Swapping antibody side chains against a Nitrososphaera monooxygenase

The target is antibiotic biosynthesis monooxygenase from Nitrososphaera, possibly one domain of it: MALADQLVEKRALLEGMVFVAIADIELKKGKEEEFKKWFLQSNRVLARQDGFIARKLLKSPNGSQHRIMVIMESKEAFAKMHTTSEHAKLHTEALAFMARPPKISAYDSVS

The starting antibody Fv, with heavy and light chains each numbered sequentially: VH: EVKLEESGGGLVQPGGSMKLSCVASGFDFDYYPMNWVRQSPEKGLDWVAEIWSKVLNYVTHYAESVKGRFTISRDDSKNSVYLQMNNLRPEDTGIYYCTPDATDPSYWGQGTLVTVSA VL: DVVMTQTPLSLPVSLGDQASISCRSSQSLLHRNGNNDLHWFLQKPGQSPKLLIYKASNRASGVPERFSGSGSGTDFTLKISRVEAEDLGVYFCSQSYKSPRTFGGGTKLEIK

Predicted starting complex, target first:
């Protein structure tokens, strides 16, 4: 077993509690493909943030509803991410794709 | 350039009340959790209260020593955070700083002196 | 709350000496990406605290190279390779990993 595989396995076993934020978003007509491309690029920037775990763009299988799921190590990490200039720039860019401001709900993991 | 300007301190008798203000500039205030931290010769730097951003519903937390007596609040439209202090005690004496909670370095203003003395 | 324990409380030195200050936290300050939310400040008499080192090892703008920070997880060290008169004052460590932000008790760097 390579050292890298051992480190990944240890990280998985040590996974602690997480904080999850879900943003309900409504994209402007005709902007879905451009937003998806932008979203993938934006993830590379946000992945450098302290406490970042994962961020996914979700779409309802039966409709046009989109959601952004953000997984962070903690509520504190999520709050601090919003204080960075990188996030502020990406937030402004994201709003240009949206018909209205996103609605955010947040959850602590219980397991 | 980040600036933090605390005000409202002064001399007050035990049992009195006082309201501190802090005006911030040079950053997107709405997204920052804000803190009051005080400093005294006897206790050093001593966290007092925090108020979280709008995204996290302005959740507040207080040090046990001030719970029930102090209230932190913010007005994002004025880039301001406040500390209402009631039933003041001599041990509340110190220099009070407001400071944002940030991924990058903390910023500090000059502070405002609160003296609680009979 | 995360408890920050700083030693020594007083550090008498001669100019030109090396100085070393220890800070320990009651829980890990380490993120999955390898960064630590541990910071070092210097407070000179009559002034507010000023940042020296952020995220354990990064010098803030304008901080001389004689200052260095190291450590990870729960154990952190600030070193000054050659103490100068302007370095005198009280040094604090602080964590920003978990609310509330908490501080070490301080280390007074003073001339023998």
């Amino acid at each position: 077993m390579a050292l890298a595989d051992q480190l990944v396995e240890k990280r998985a076993l040590l996974e602690g509690m997480v904080f999850v934020a879900i943003a309900d978003i409504e994209l402007k007509k005709g902007k879905e493909e451009e937003f998806k491309k932008w979203f993938l690029q934006s993830n590379r920037v946000l992945a450098r943030q302290d406490g970042f775990i994962a961020r996914k763009l979700l779409k309802s299988p039966n409709g046009s509803q989109h959601r952004i799921m953000v997984i962070m190590e903690s509520k504190e990490a999520f709050a601090k991410m919003h204080t960075t200039s990188e996030h502020a720039k990406l937030h402004t860019e994201a709003l240009a794709f949206m018909a209205r401001p996103p609605k955010i709900s947040a959850y602590d993991s219980v397991s | 350039e980040v600036k933090l300007e605390e005000s409202g301190g002064g001399l007050v008798q035990p049992g009195g009340s006082m309201k501190l203000s802090c005006v911030a500039s040079g950053f997107d205030f709405d997204y920052y959790p804000m803190n009051w931290v005080r400093q005294s010769p006897e206790k050093g730097l001593d966290w007092v209260a925090e108020i979280w951003s709008k995204v996290l519903n302005y959740v507040t937390h207080y040090a046990e020593s001030v719970k029930g007596r102090f209230t932190i609040s913010r007005d994002d439209s004025k880039n301001s955070v406040y500390l209402q202090m009631n039933n003041l005690r001599p041990e509340d004496t110190g220099i009070y700083y407001c400071t944002p909670d940030a991924t990058d370095p903390s910023y500090w203003g000059q502070g405002t002196l609160v003296t609680v003395s009979a | 709350d995360v408890v920050m324990t700083q030693t020594p409380l007083s550090l008498p030195v001669s100019l030109g000496d090396q100085a070393s200050i220890s800070c320990r936290s009651s829980q890990s300050l380490l993120h999955r990406n390898g960064n630590n939310d541990l910071h070092w400040f210097l407070q000179k008499p009559g002034q507010s605290p000023k940042l020296l080192i952020y995220k354990a090892s990064n010098r803030a703008s304008g901080v001389p190279e004689r200052f260095s920070g190291s450590g990870s997880g729960t154990d952190f060290t600030l070193k000054i390779s050659r103490v100068e008169a302007e370095d005198l004052g009280v040094y604090f460590c602080s964590q920003s990993y978990k609310s509330p932000r908490t501080f070490g008790g301080g280390t007074k760097l003073e001339i023998k």

All structures and binding changes described here are computed predictions, not experimental observations.

Mutant 1. Heavy Tyr31→Ser ranks far lower than the starting design, which serves as the baseline. In CDR-H1, the tyrosine rests against His82 in a target helix. Serine keeps a hydroxyl but has neither the ring nor the reach, and the mutant has no reliable predicted complex. The lost packing is a likely cause, and the tyrosine stays.

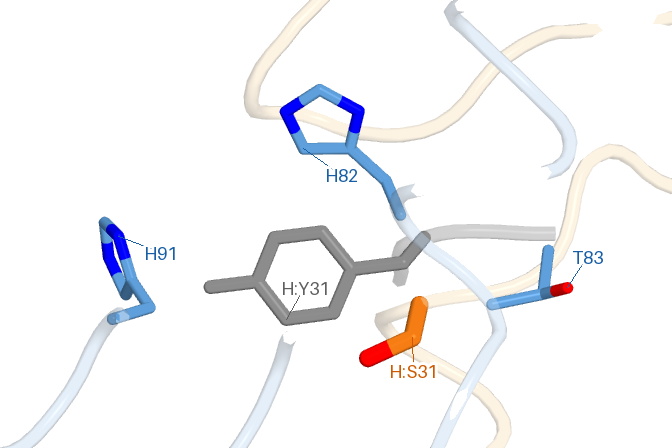
Heavy Tyr31→Ser near target His82, Thr83 and His91, with the old side chain in gray, the new one in orange and target residues in blue. These views use one predicted model apiece and draw its polar contacts as dashes; the text goes by what most predictions agree on, which may be fewer bonds.

Mutant 2. With light Asn35→Ile, predicted binding is much weaker. This CDR-L1 asparagine packs against and hydrogen-bonds to Asp50, in a target loop. Isoleucine is similar in size but its side chain cannot donate a hydrogen bond, so it would probably leave a hydrocarbon surface against a charged group. No dependable binding arrangement emerges, and the swap is dropped.

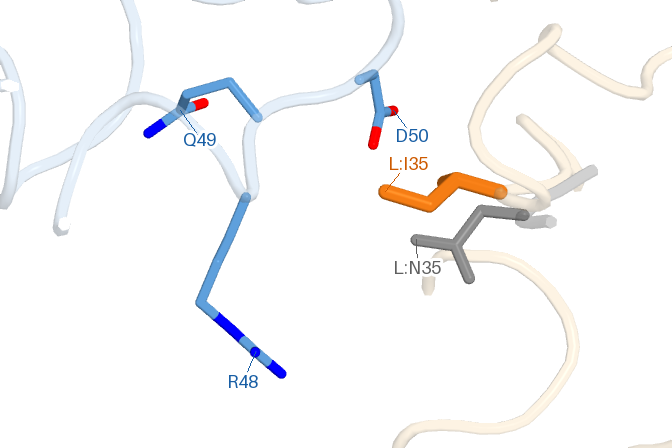
Light Asn35→Ile beside target Arg48, Gln49 and Asp50.

Mutant 3. Light Lys55→Glu is expected to reduce affinity sharply. From CDR-L2, the lysine forms a salt bridge with the same target Asp50. Glutamate reverses the charge, which would turn attraction into repulsion, although the mutant's placement is too uncertain to confirm that. The baseline keeps its lysine.

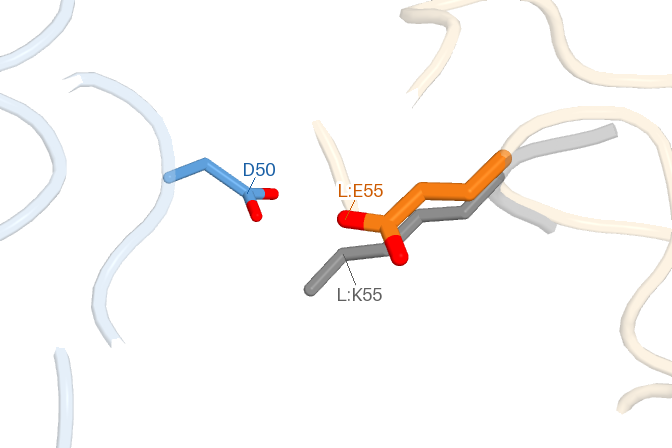
Light Lys55→Glu near target Asp50, with the mutant overlaid on the earlier design's pose.

Mutant 4. Heavy Tyr32→His, light His31→Leu and light Lys98→Thr together rank far lower. In the baseline, heavy Tyr32 lies against target Thr83 and hydrogen-bonds to its backbone. Light His31, in CDR-L1, covers target Asp50, Gly51 and Glu73 and hydrogen-bonds to the glutamate, while light Lys98 only grazes target Glu76. Shortening the tyrosine or replacing the histidine ring could each be costly, but the mutant cannot be placed reliably and the effects cannot be separated. None is kept.

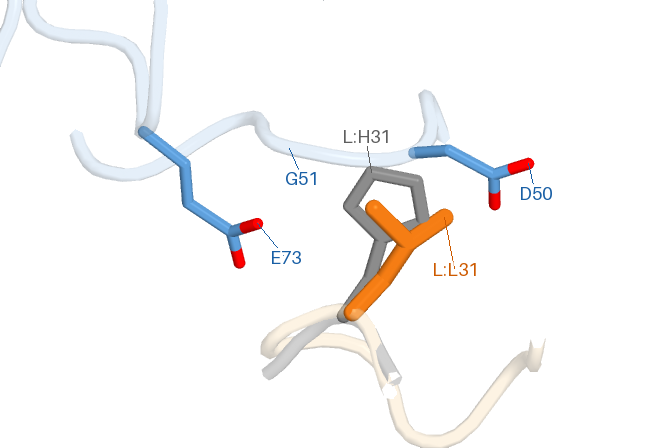
Light His31→Leu near target Asp50, Gly51 and Glu73, with the mutant overlaid on the earlier design's pose.

Mutant 5. Combining heavy Tyr31→Asn, light Asn35→Ile and light Ser99→Gly greatly reduces predicted binding and leaves the complex poorly defined. The swaps remove the ring on target His82, the amide that bonds to target Asp50, and a small CDR-L3 side chain beside target Glu76. The isoleucine already causes a large drop alone, so this result says little about the other two. The baseline stands.

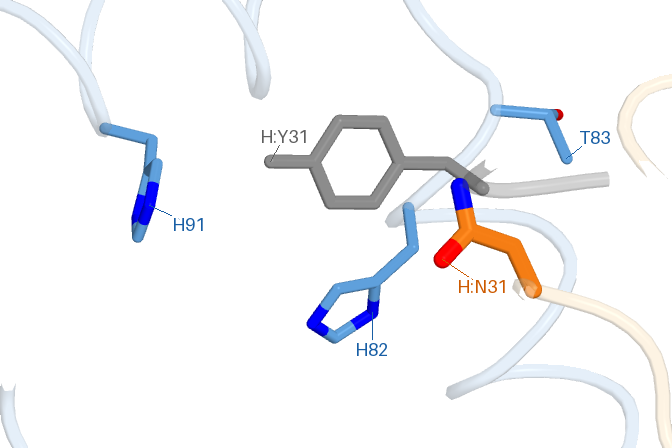
Heavy Tyr31→Asn near target His82, Thr83 and His91.

Mutant 6. Light Asn35→Arg ranks far below the baseline. A positive charge might seem a natural partner for target Asp50, yet no credible complex is predicted. Arginine is much longer than asparagine and would sit near light Lys55, which already pairs with that aspartate. Taken with the isoleucine result, this suggests the position needs both compact size and hydrogen bonding. Asparagine remains.

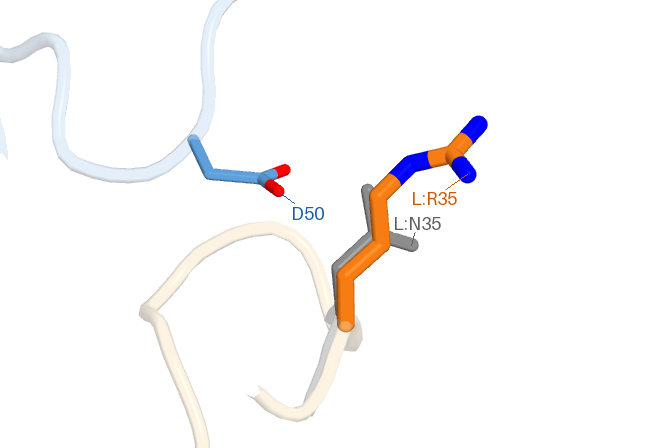
Light Asn35→Arg beside target Asp50.

Mutant 7. For light His31→Phe, predicted binding is stronger. Phenylalanine gives up the hydrogen bond to target Glu73 but still lies against target Asp50 and Gly51. Glycine has no side chain, so it leaves backbone exposed for a flat ring to rest on. Elsewhere, heavy Leu56 gains packing with target Phe19, and light Asp37 no longer sits close to the like-charged target Asp50. The benefit may come from the ring's fit, from these shifts, or from both. This mutant becomes the baseline.

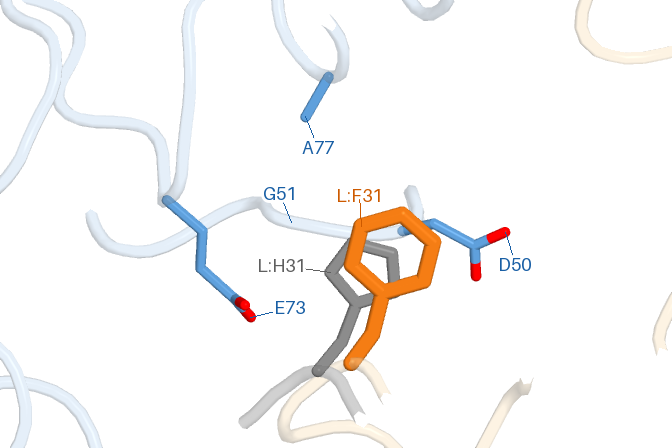
Light His31→Phe with target Asp50, Gly51, Glu73 and Ala77.

Mutant 8. Predicted binding is much reduced by heavy Val55→Trp, light Asn33→Lys and light Asn35→Tyr. The CDR-H2 valine packs against target Phe78 and Ile104, where tryptophan would need far more room. The two asparagines each hydrogen-bond to target Asp50, and both give way to larger residues. Crowding at either site is plausible, but with no trustworthy model of the complex, no single swap can be blamed. All three are discarded.

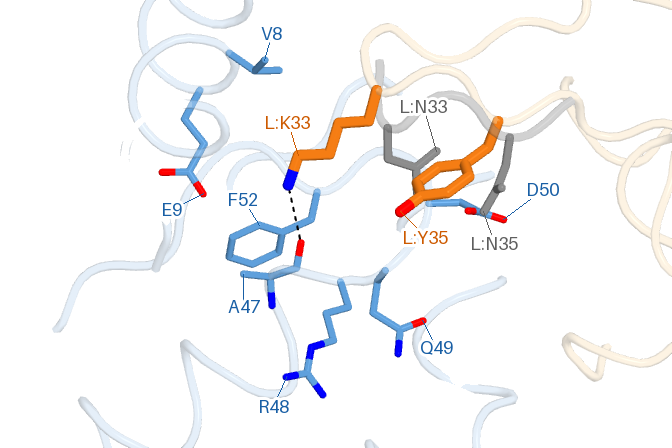
Light Asn33→Lys and Asn35→Tyr with target Val8, Glu9, Ala47, Arg48, Gln49, Asp50 and Phe52.

Mutant 9. Heavy Trp52→Gln is expected to enhance affinity. The CDR-H2 tryptophan lies across Lys75, Glu76 and Ala79 of a target helix, whereas glutamine makes only a glancing contact with Ala79. Heavy Val55 trades target Ile104 for His82, and heavy Pro33 and Leu56 lose their packing on target Ala79. These mostly lost contacts do not explain the gain, though a smaller, polar side chain may suit the charged helix surface better. The glutamine joins light Phe31 in the baseline.

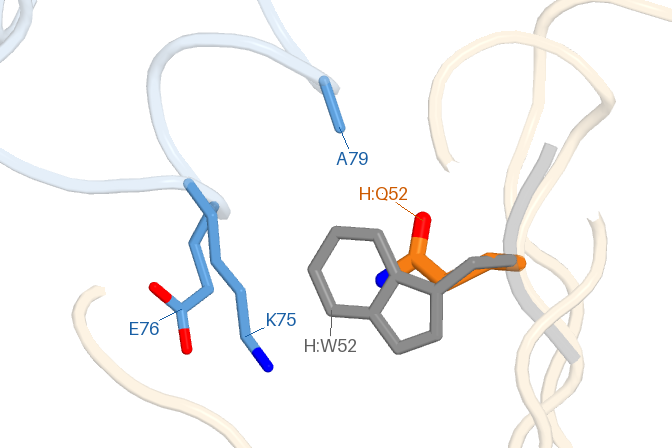
Heavy Trp52→Gln facing target Lys75, Glu76 and Ala79.

Mutant 10. Light Phe31→Leu makes predicted binding far weaker. In the current baseline, the ring spans target Asp50, Gly51 and Glu73. Leucine is also hydrophobic, but it is branched rather than flat, and the mutant finds no convincing position on the target. Since histidine and phenylalanine both support a defined complex, ring shape appears to matter more than hydrophobicity alone. Phenylalanine is retained.

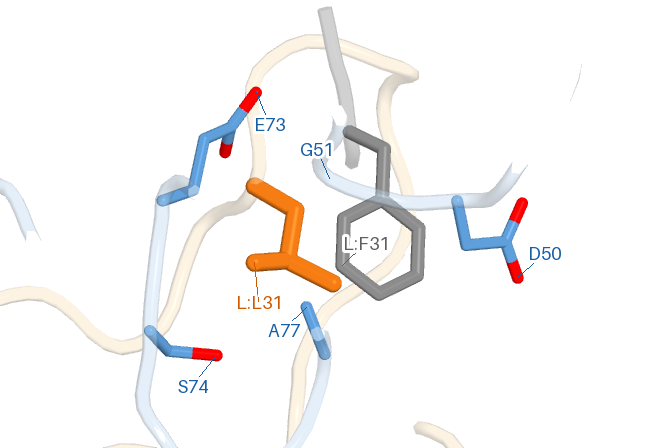
Light Phe31→Leu with target Asp50, Gly51, Glu73, Ser74 and Ala77.

Mutant 11. Light Asn33→Lys, this time alone, ranks much lower. The CDR-L1 asparagine supplies one of the hydrogen bonds to target Asp50. Lysine could in principle form a salt bridge, but the predicted complex is unreliable. As with arginine at light position 35, a long, flexible, positive side chain seems a poor substitute for a short amide already in place. The swap is set aside.

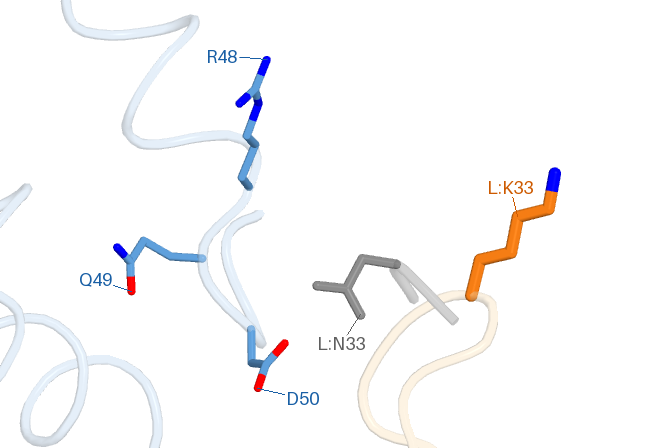
Light Asn33→Lys near target Arg48, Gln49 and Asp50, with the mutant overlaid on the earlier design's pose.

Mutant 12. Heavy Tyr31→His, light Phe31→Leu and light Tyr97→Phe are together expected to reduce affinity substantially. The histidine merely brushes target Ala79, His82 and Thr83, where tyrosine packs on His82. The leucine touches target Asp50 and Glu73 but misses Gly51. In CDR-L3, position 97 is only loosely in contact either way, and loses its faint touch on target Glu73. Poorer packing at the two position 31 sites fits the earlier single swaps, though their shares here are unknown. The baseline is unchanged.

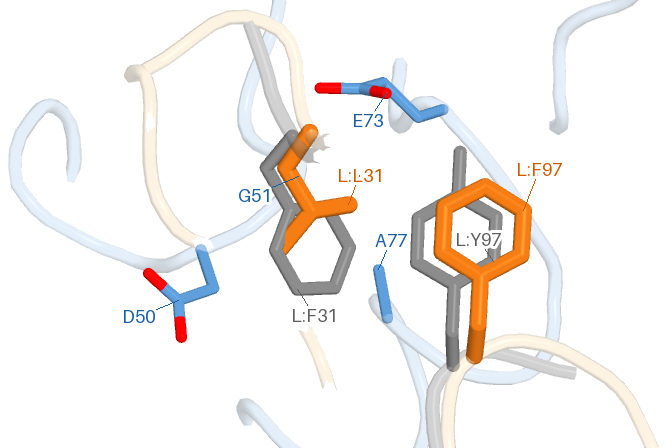
Light Phe31→Leu and Tyr97→Phe with target Asp50, Gly51, Glu73 and Ala77.

Mutant 13. With heavy Asp101→Arg, light Leu30→Gln and light Ser99→Gly, predicted binding is improved. In CDR-H3, the aspartate only skims target Lys80 and Thr83, while the longer arginine packs along target Glu76 and Lys80, with no salt bridge predicted. Light position 30 remains at the fringe of target Glu73. The glycine loses serine's packing on target Glu76 but keeps the backbone hydrogen bond to it, and heavy Tyr31 gains a hydrogen bond to target His91. The arginine's reach is a plausible contributor, but no swap is tested alone, so the credit is shared. All three enter the baseline.

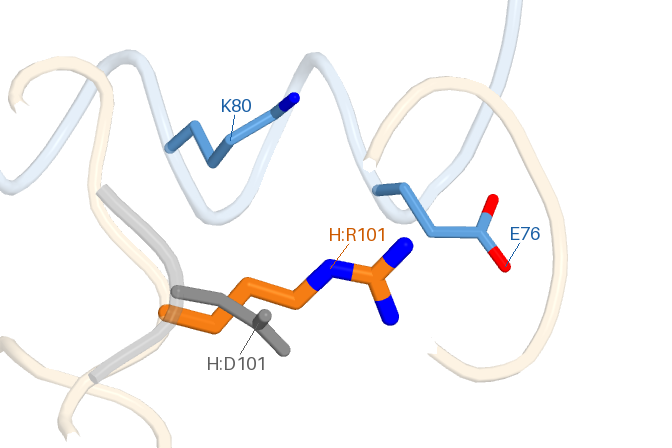
Heavy Asp101→Arg alongside target Glu76 and Lys80.

Mutant 14. Light Asp37→Gln ranks far lower. This CDR-L1 aspartate forms a salt bridge with target Lys80, whereas the neutral glutamine hydrogen-bonds to target Asp50 instead. Light Lys55 now sits close to the like-charged target Lys80. Heavy Arg101 loses its packing on that lysine, heavy Ala102 leaves target Thr83, and heavy Tyr31 loses its bond to target His91. New packing by heavy Leu56 on target Lys75 and light Phe31 on target Ala77 apparently cannot compensate. The negative charge seems necessary to hold the target's lysine, and it stays.

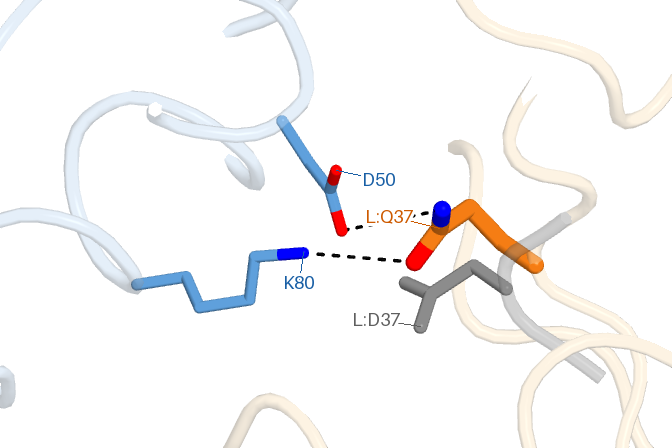
Light Asp37→Gln with target Asp50 and Lys80.

The best design is mutant 13, which carries heavy Trp52→Gln and Asp101→Arg with light Leu30→Gln, His31→Phe and Ser99→Gly. It ranks far higher than the start, and its interface is predicted with confidence.

Its sequence is: VH: EVKLEESGGGLVQPGGSMKLSCVASGFDFDYYPMNWVRQSPEKGLDWVAEIQSKVLNYVTHYAESVKGRFTISRDDSKNSVYLQMNNLRPEDTGIYYCTPRATDPSYWGQGTLVTVSA VL: DVVMTQTPLSLPVSLGDQASISCRSSQSLQFRNGNNDLHWFLQKPGQSPKLLIYKASNRASGVPERFSGSGSGTDFTLKISRVEAEDLGVYFCSQSYKGPRTFGGGTKLEIK

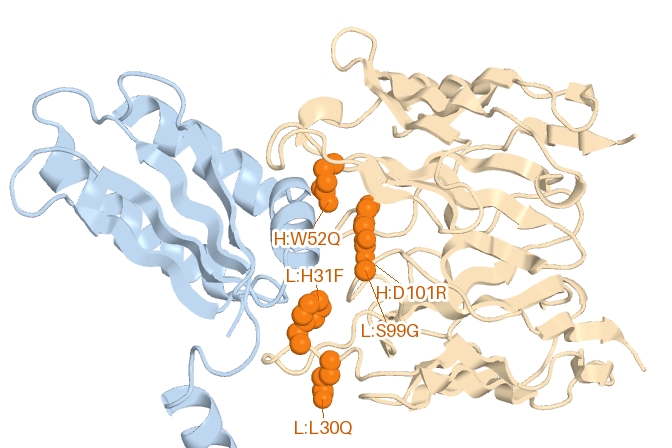
The whole final complex, with the target in pale blue, the antibody in pale orange and side chains that differ from the start as orange spheres.

The predictions favor a binder that holds two charged target residues. Target Asp50 is best served by short amides at light 33 and 35 and a lysine at light 55. Target Lys80 wants the negative charge of light Asp37, supported by hydrogen bonds from light Ser96 and heavy Thr103.

Around these anchors, the predictions favor rings. Phenylalanine at light 31 covers target Asp50, Gly51 and Glu73, and tyrosine at heavy 31 reaches target His82 and His91. Heavy Tyr32 holds target Thr83, and heavy Val55 and Leu56 provide hydrophobic packing on target Phe78, though these three are never varied alone. Along the helix carrying target Glu76, glutamine is preferred to tryptophan at heavy 52. Arginine at heavy 101, glycine at light 99 and glutamine at light 30 are favored as a set.

The predictions argue against reversing the charge of light Lys55, neutralizing light Asp37, replacing the asparagines at target Asp50 with hydrophobic or long basic residues, and giving up the ring at position 31 of either chain.